# Shaping an antibody interface against an antirestriction protein

The target, an antirestriction protein from Enterobacterales: MNHTTTPVTASPVPDRQRLNFWPKHFGKIPQWMLLEPRAFAWMDRLCEAYRGEYWNYYALSNGGAFIAPDSEDKWAVFNKLNGNSAEMSSETAGISVCLLNWSHHACRTGSSAMSEHYYRLREFALSHPESSAIMHIID

The starting antibody Fv: VH: EVQLQQSGAELARPGASVKLSCKASGYTFTHGRIQWVKQRPGQGLEWIGAISPDTGSTRYIQNFKGKATLTADKSSSTAYMQLSSLASEDSAVYYCARGFLDLGPSPLDYWGQGTSVTVSS VL: DIVMTQSPASLSMAIGEKVTIRCITSTDIRDDLNWYQQKPGEPPKLLISEAKFLKPGVPSRFSSSGYGTDFVFTIENMLSEDVADYYCLQVYNFPLTFGGGTKLEIK

Modelled complex:
Amino acid sequence: MNHTTTPVTASPVPDRQRLNFWPKHFGKIPQWMLLEPRAFAWMDRLCEAYRGEYWNYYALSNGGAFIAPDSEDKWAVFNKLNGNSAEMSSETAGISVCLLNWSHHACRTGSSAMSEHYYRLREFALSHPESSAIMHIID
Amino acid sequence: EVQLQQSGAELARPGASVKLSCKASGYTFTHGRIQWVKQRPGQGLEWIGAISPDTGSTRYIQNFKGKATLTADKSSSTAYMQLSSLASEDSAVYYCARGFLDLGPSPLDYWGQGTSVTVSS
Amino acid sequence: DIVMTQSPASLSMAIGEKVTIRCITSTDIRDDLNWYQQKPGEPPKLLISEAKFLKPGVPSRFSSSGYGTDFVFTIENMLSEDVADYYCLQVYNFPLTFGGGTKLEIK
């Protein structure tokens, strides 16, 4: 019998289920309704080219979640907090935005549930094809 | 409970090196950056640098590049700072502290008790 | 590097009085400012994160406000146990930088 690790996978949330996304995944976290507008603010901070986009929602097989712009563009991302830059896909920019947003919210609220979301998304990020770009941006 | 236990006081001669340790317990060692802070007697706090125990990534303030070397050992949940080429201005208490999560700039939420380093000729 | 200008450097207050400490930053750091208390012989203790959020177990007489470059730390009704050194710290970008500190004493 082979030992296999099951990689963390992301599943798009269908349009019909978008209203339930935030309360379902984040509803026990204080001030969770601020998470989405703050994700948009993080994207604006990281990427000069960002002008607002439609965002897709994703659930992770390990219980995490994230959002990302619905675009096929590559983004030049600069994190002023650590001075690091990278070029990345929209999905990867979304992962990076959410890692920064989840972690700051966890610090702000002291919520262990928010910290768990950070580490579940980080697990997905570490196995992502663009993991080096993500990890560089959040370093 | 989160604890950072630092090694005992060091007495060294000018030009020597010392290696300070910071043993973490009460949390997953890779879930927080270990950061180092200097405090000279009767003076304020000065940030030295940080290390991610997960990735090995390090950062230093310019004044400590070449002076301090940060390492971490996941198997013993211990972070280390080596100070080289010691001089009288290196006499201080050195603290380790935990960054809240393993990411860039973050609050230092738990601190070790400090290690006194005395450099005397 | 972000320069943190903390004032006053020392302060003598009577029990029950209001303590005010100010921290001015050389650049906009949003709300990424922390406040620490350090009693003699002890390591610093985190009291406040993100300019206004009290850590669990910190008495409500402690508070802070500010955004951008101008931050204020307040102790309402000073107690003898509040005698300590106080520091602001920016966690906006590397390198992390502390204010110069404020020594708080009882008059």

The site combined a helical face, bearing S103, H104, C107, R108, Y118, Y119 and R122, with the K80–N82 loop and the terminal I138 and D139. Target residues carry no prefix; H: and L: mark the binder's heavy and light chains, each numbered sequentially. All structures and binding outcomes here were computed, and none was checked by experiment.

## The light chain and the rim of the site

Step 1 tried L:D31E+L:F94Y, and predicted affinity went up. L:D31 had made no lasting contact, whereas the longer glutamate reached R108 to form a salt bridge. L:Y94 kept the phenylalanine's backbone hydrogen bond to L81 and its contact with N82. The added charge pair may have helped, though the replacements were not separated. This design became the running best.

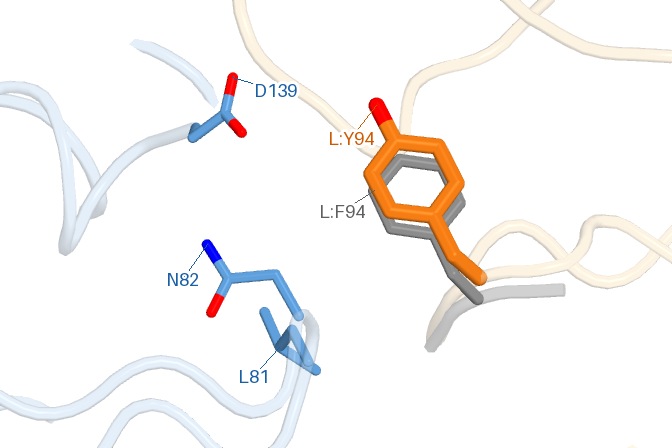
L:F94Y near L81, N82 and D139, with the old side chain gray, the new one orange and target residues blue. In every panel, a dashed line is a polar contact in that particular model; the description keeps to bonds found in a majority of the models.

In step 2, H:P105I+L:S49F was predicted to lower affinity. Isoleucine lay against L81 as proline had, and the framework phenylalanine covered C107 and R108, where serine had only grazed C107. However, H:D102 lost its packing against R122, and L:N93 left L81. Neither replacement was kept.

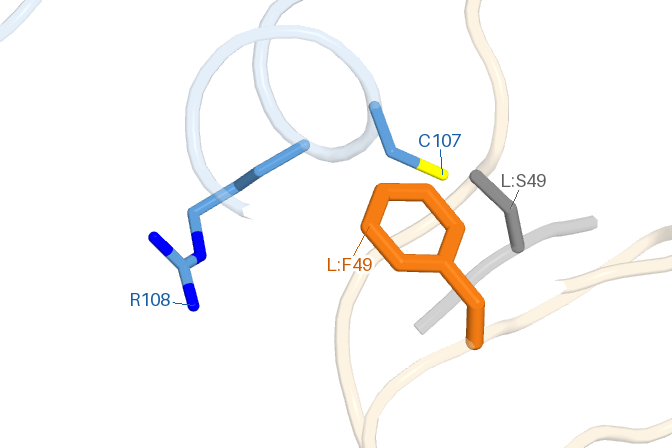
L:S49F beside C107 and R108.

The step 3 variant, H:S52I+L:R30G, bound less favorably than the running best in the model and was dropped. H:I52 only brushed D139, while neighboring H:S57 lost its hydrogen bond to that residue. Glycine removed a like-charge pairing with R45, but also the packing that L:R30 had supplied there. Relieving an apparent repulsion can sacrifice a useful contact.

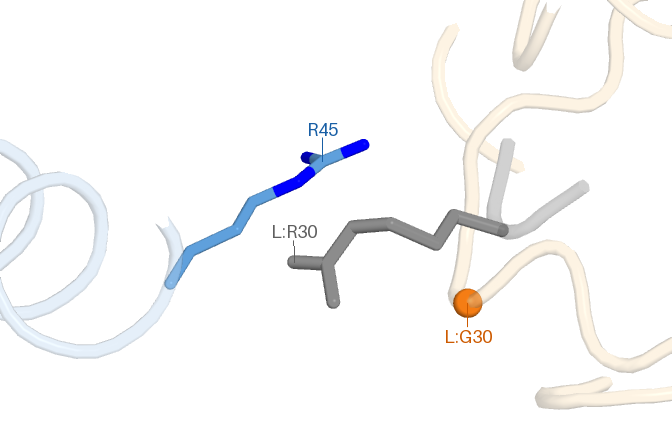
L:R30G beside R45.

## CDR-H3 between the loop and the helices

Step 4, H:S106L+L:N93I, was predicted to stabilize the complex greatly. H:S106 had lacked a regular partner, but leucine met L81. L:I93 lay along K80, whereas asparagine had touched L81. Leucine and the hydrocarbon stem of lysine both suit nonpolar partners, so better burial plausibly outweighed the loss of the H:R33 salt bridge to D139. Both replacements were carried forward.

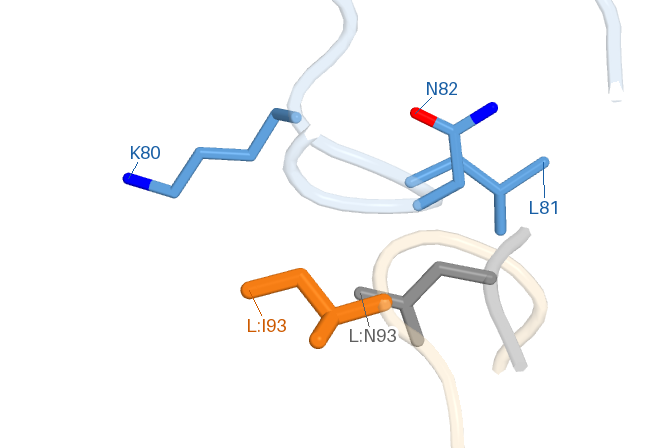
L:N93I beside K80, L81 and N82.

Step 5 introduced H:P105T+H:P107W, and predicted affinity fell. Threonine retained the contacts that H:P105 now made with H104 and C107. Tryptophan spread across H104, C107 and R108, where proline had just reached C107. Elsewhere, H:H31 lost its packing with Y119 and H:D54 its salt bridge to R122, suggesting that local bulk came at a distant cost. The pair was discarded.

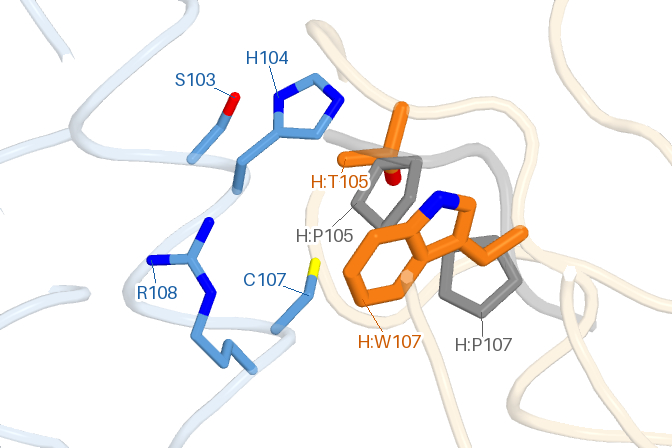
H:P105T+H:P107W near S103, H104, C107 and R108.

With H:G32F+H:G104P+H:P105G in step 6, modelled recognition of the target was better. The proline effectively moved one position earlier in CDR-H3. H:G104 had offered a backbone hydrogen bond to S103, whereas H:P104 nestled against L81, I138 and D139. H:G105 gave up most of the old proline's contact, and H:F32 skimmed Y119. A rigid ring beside a flexible glycine may have suited this turn, and all three replacements entered the running best.

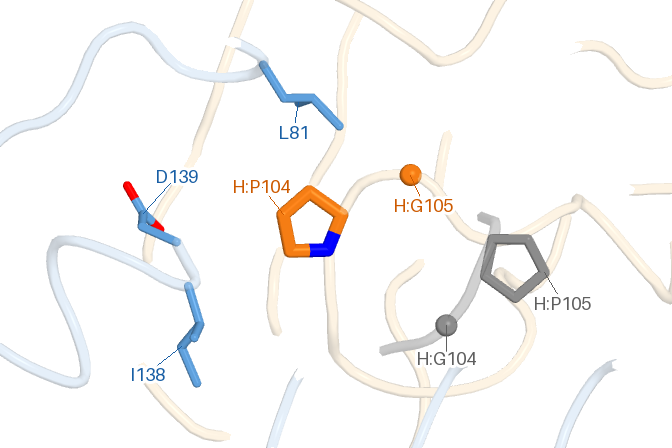
H:G104P+H:P105G near L81, I138 and D139, with the old binder laid onto the new pose.

## The surface around Y118, Y119 and R122

For H:R59L+H:L103A in step 7, predicted affinity stayed about the same. H:L59 gave up arginine's packing and hydrogen bond with N82. H:A103 still touched Y118 but no longer reached L99 or L100. H:P104 picked up L100, perhaps compensating for the smaller side chain. The running best was retained.

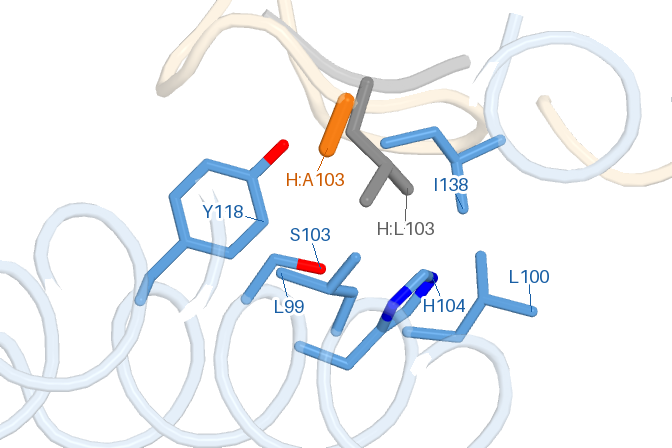
H:L103A among L99, L100, S103, Y118 and I138.

Step 8, H:F32Y+H:F100R+L:I93E, was predicted to lower affinity sharply. Each replacement made a polar interaction: H:Y32 with Y119, H:R100 with S115, and L:E93 with K80. Yet H:F100's contact with A106 and L:I93's with L81 disappeared, and H:D102 loosened its hold on R122. Charged groups are costly to strip of water and may have been poor substitutes on these nonpolar patches. None was kept.

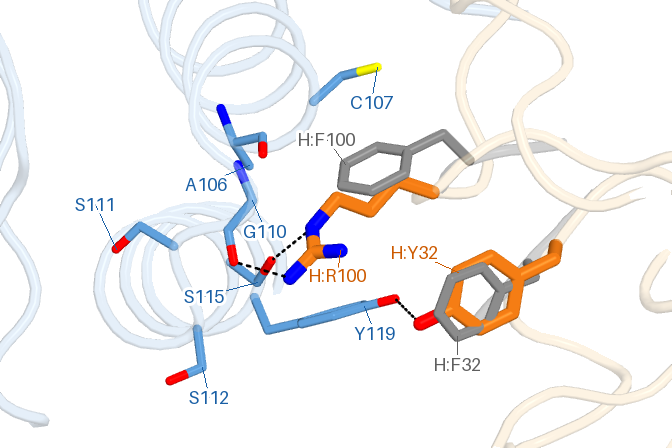
H:F100R+H:F32Y near A106, C107, S115 and Y119.

In step 9, H:H31I+H:F100L+H:L103T bound about as favorably as the running best in the model and was not adopted. H:I31 traded histidine's contacts with Y119 for packing against R122, and H:L100 held C107 but not A106. H:T103 left L99 and L100, stayed against Y118 and hydrogen-bonded to S103, a partner suited to its hydroxyl. Gains and losses apparently balanced.

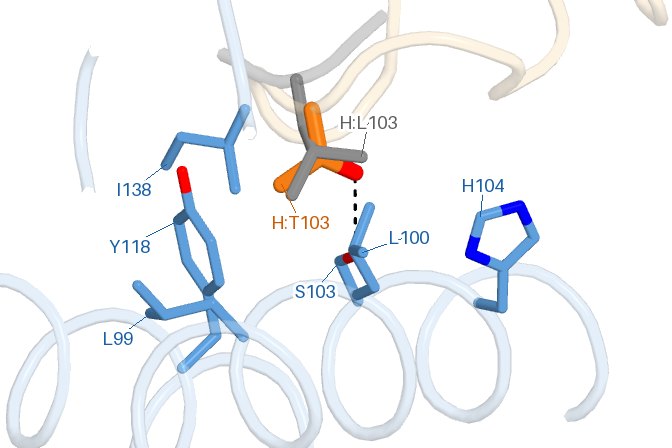
H:L103T among L99, L100, S103, Y118 and I138.

Step 10, H:D102P+H:L103T, left the predicted stability of the complex essentially unchanged. Proline gave up aspartate's salt bridge to R122, but preserved the backbone hydrogen bonds to Y118 and R122 and lay against both, as well as Y119. Threonine hydrogen-bonded to S103 and Y118. Backbone placement at H:102 may therefore have mattered more than charge. The running best stood.

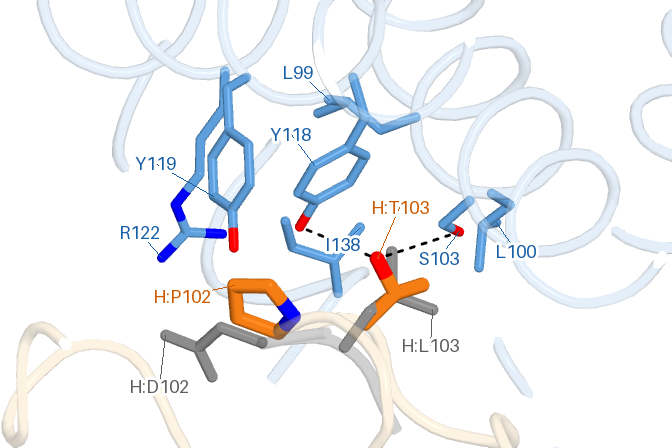
H:D102P+H:L103T near S103, Y118, Y119 and R122.

## From L81 and D139 across to C107 and R108

Step 11 made H:P104T+H:P107Y, and predicted affinity fell. Threonine retained none of H:P104's contacts with L81, I138 and D139, while H:Y107 added H104 to the existing C107 contact. The binder shifted on the target, and H:S57 lost its hydrogen bond to D139. Either the missing ring or the added bulk could have been responsible, and both replacements were dropped.

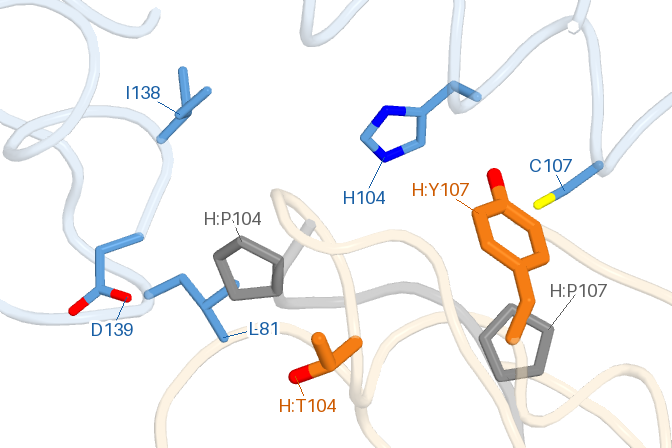
H:P104T+H:P107Y near L81, H104, C107, I138 and D139.

With H:L103F+L:E50I in step 12, modelled recognition was much poorer. Phenylalanine abandoned leucine's place against L99, L100 and Y118, meeting L81 and forming a backbone hydrogen bond with I138 instead. The ring may have been too large for the original space. L:I50 touched H104, C107 and R108 but could not reproduce glutamate's salt bridge to R108. The variant was set aside.

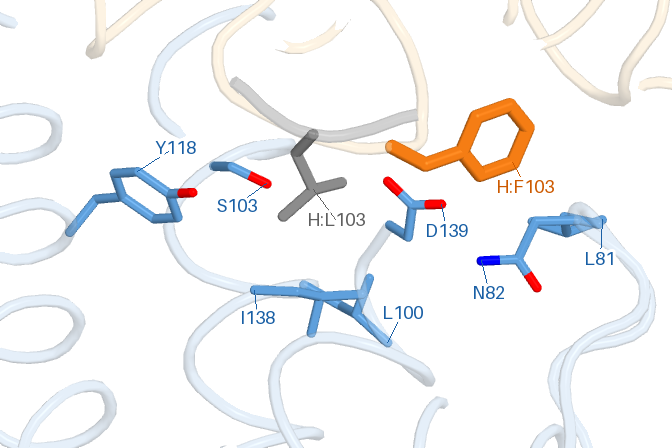
H:L103F near L81, L100, Y118 and I138.

For H:S57N+H:D102E+L:Y94R in step 13, predicted affinity dropped steeply. Asparagine lost serine's hydrogen bond to D139. Glutamate kept the R122 salt bridge but not aspartate's backbone hydrogen bonds to Y118 and R122. L:R94 engaged N82 while surrendering tyrosine's packing and backbone bond with L81. Several anchors weakened together, so no single replacement could be blamed, and none was kept.

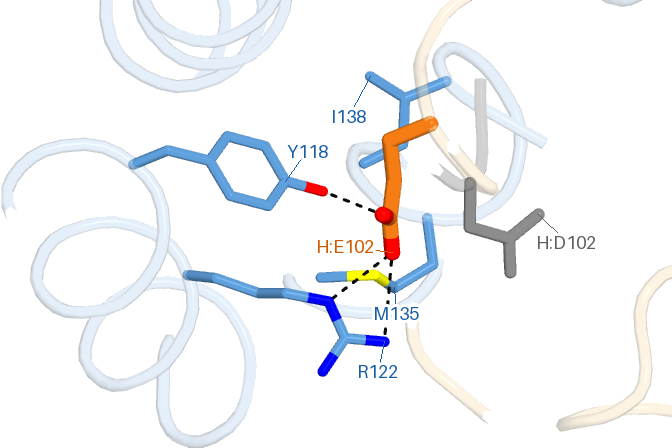
H:D102E near Y118, R122, M135 and I138, with the old binder laid onto the new pose.

Step 14, H:H31R+H:R59F+H:L106V, was predicted to be affinity-lowering and was not adopted. H:R31 preserved the Y119 contacts and added a salt bridge to E116. H:F59 lay against N82 and D139 without arginine's hydrogen bond, although losing that bond had been tolerated in step 7. H:L106 had by now settled against S103 and H104, whereas the shorter valine touched C107 instead, possibly leaving that space underfilled.

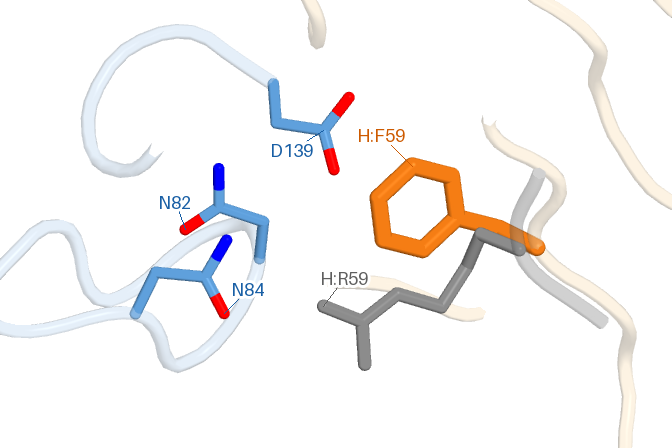
H:R59F beside N82, N84 and D139.

In step 15, H:P104G+L:Y94F bound less favorably than the running best in the model. Both replacements restored starting residues. Glycine made only faint contact with L81 and D139, while L:F94 held L81 but lost N82. The binder shifted, and H:L101 slipped off S103 and Y118. As in step 11, this suggested that H:P104 helped seat the loop, and the reversions were dropped.

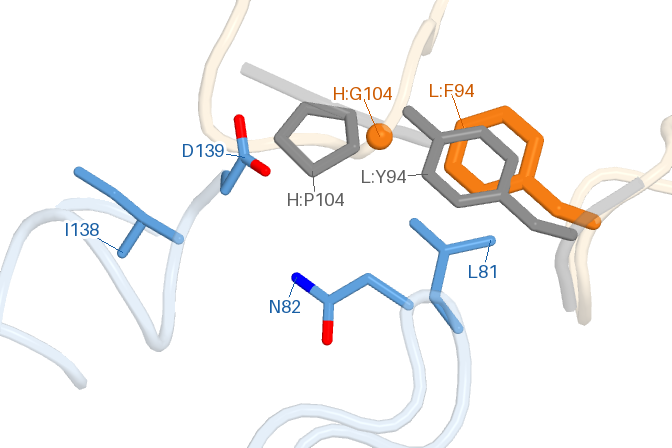
L:Y94F+H:P104G near L81, N82, I138 and D139.

Step 16, H:F100W+L:F53I, was predicted to destabilize the complex markedly. Tryptophan extended beyond A106 and C107 to S103 and Y118, while L:I53 still met R108. H:L101 lost S103, and hydrogen bonds from H:H31 to Y119 and H:S57 to D139 vanished. The larger ring may have crowded its neighbors, though the light-chain change could also have contributed. Neither was kept.

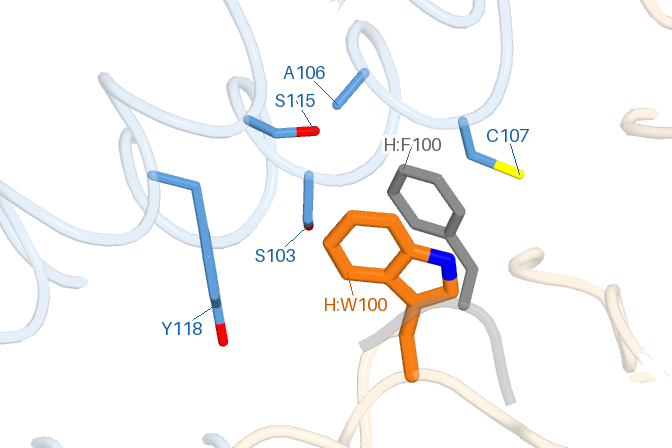
H:F100W near S103, A106, C107 and Y118, with the old binder laid onto the new pose.

## What the target asked of a binder

The best design overall came from step 6 and was predicted to bind far better than the start. It carried H:G32F+H:G104P+H:P105G+H:S106L and L:D31E+L:N93I+L:F94Y.

Its sequences: VH: EVQLQQSGAELARPGASVKLSCKASGYTFTHFRIQWVKQRPGQGLEWIGAISPDTGSTRYIQNFKGKATLTADKSSSTAYMQLSSLASEDSAVYYCARGFLDLPGLPLDYWGQGTSVTVSS VL: DIVMTQSPASLSMAIGEKVTIRCITSTDIREDLNWYQQKPGEPPKLLISEAKFLKPGVPSRFSSSGYGTDFVFTIENMLSEDVADYYCLQVYIYPLTFGGGTKLEIK

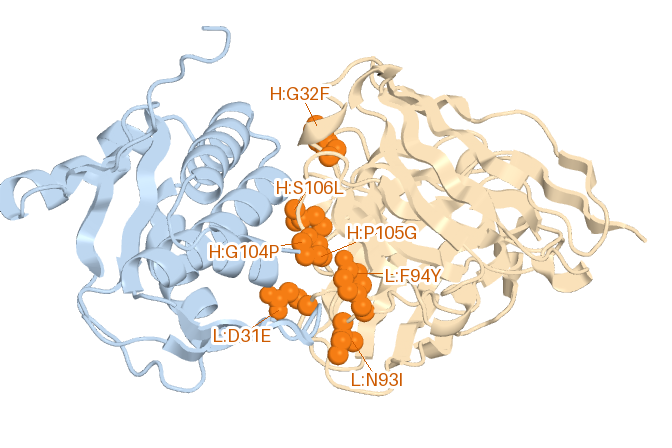
The whole final complex, with the target pale blue, the binder pale orange and side chains that differ from the start as orange spheres.

The predictions favored a closely fitted, largely nonpolar CDR-H3: phenylalanine at H:100 over A106 and C107, leucine at H:101 against Y118 and Y119, proline at H:104 between L81 and I138, and leucine at H:106 against S103 and H104. H:102 could be aspartate or proline, both of which kept backbone bonds to Y118 and R122. H:103 accommodated leucine, alanine or threonine.

Around this core, the models favored nonpolar L:I93 and aromatic L:Y94 along K80–N82, serine at H:57 for D139, and acidic H:D54, L:D32 and L:E50 opposite R122, R45 and R108, respectively.

Because replacements always came in groups, these preferences remained inferences. The predictions argued against larger rings at H:100, H:103 and H:107, against removing H:P104, and against charges at H:100, L:93 and L:94, even where they made new polar contacts.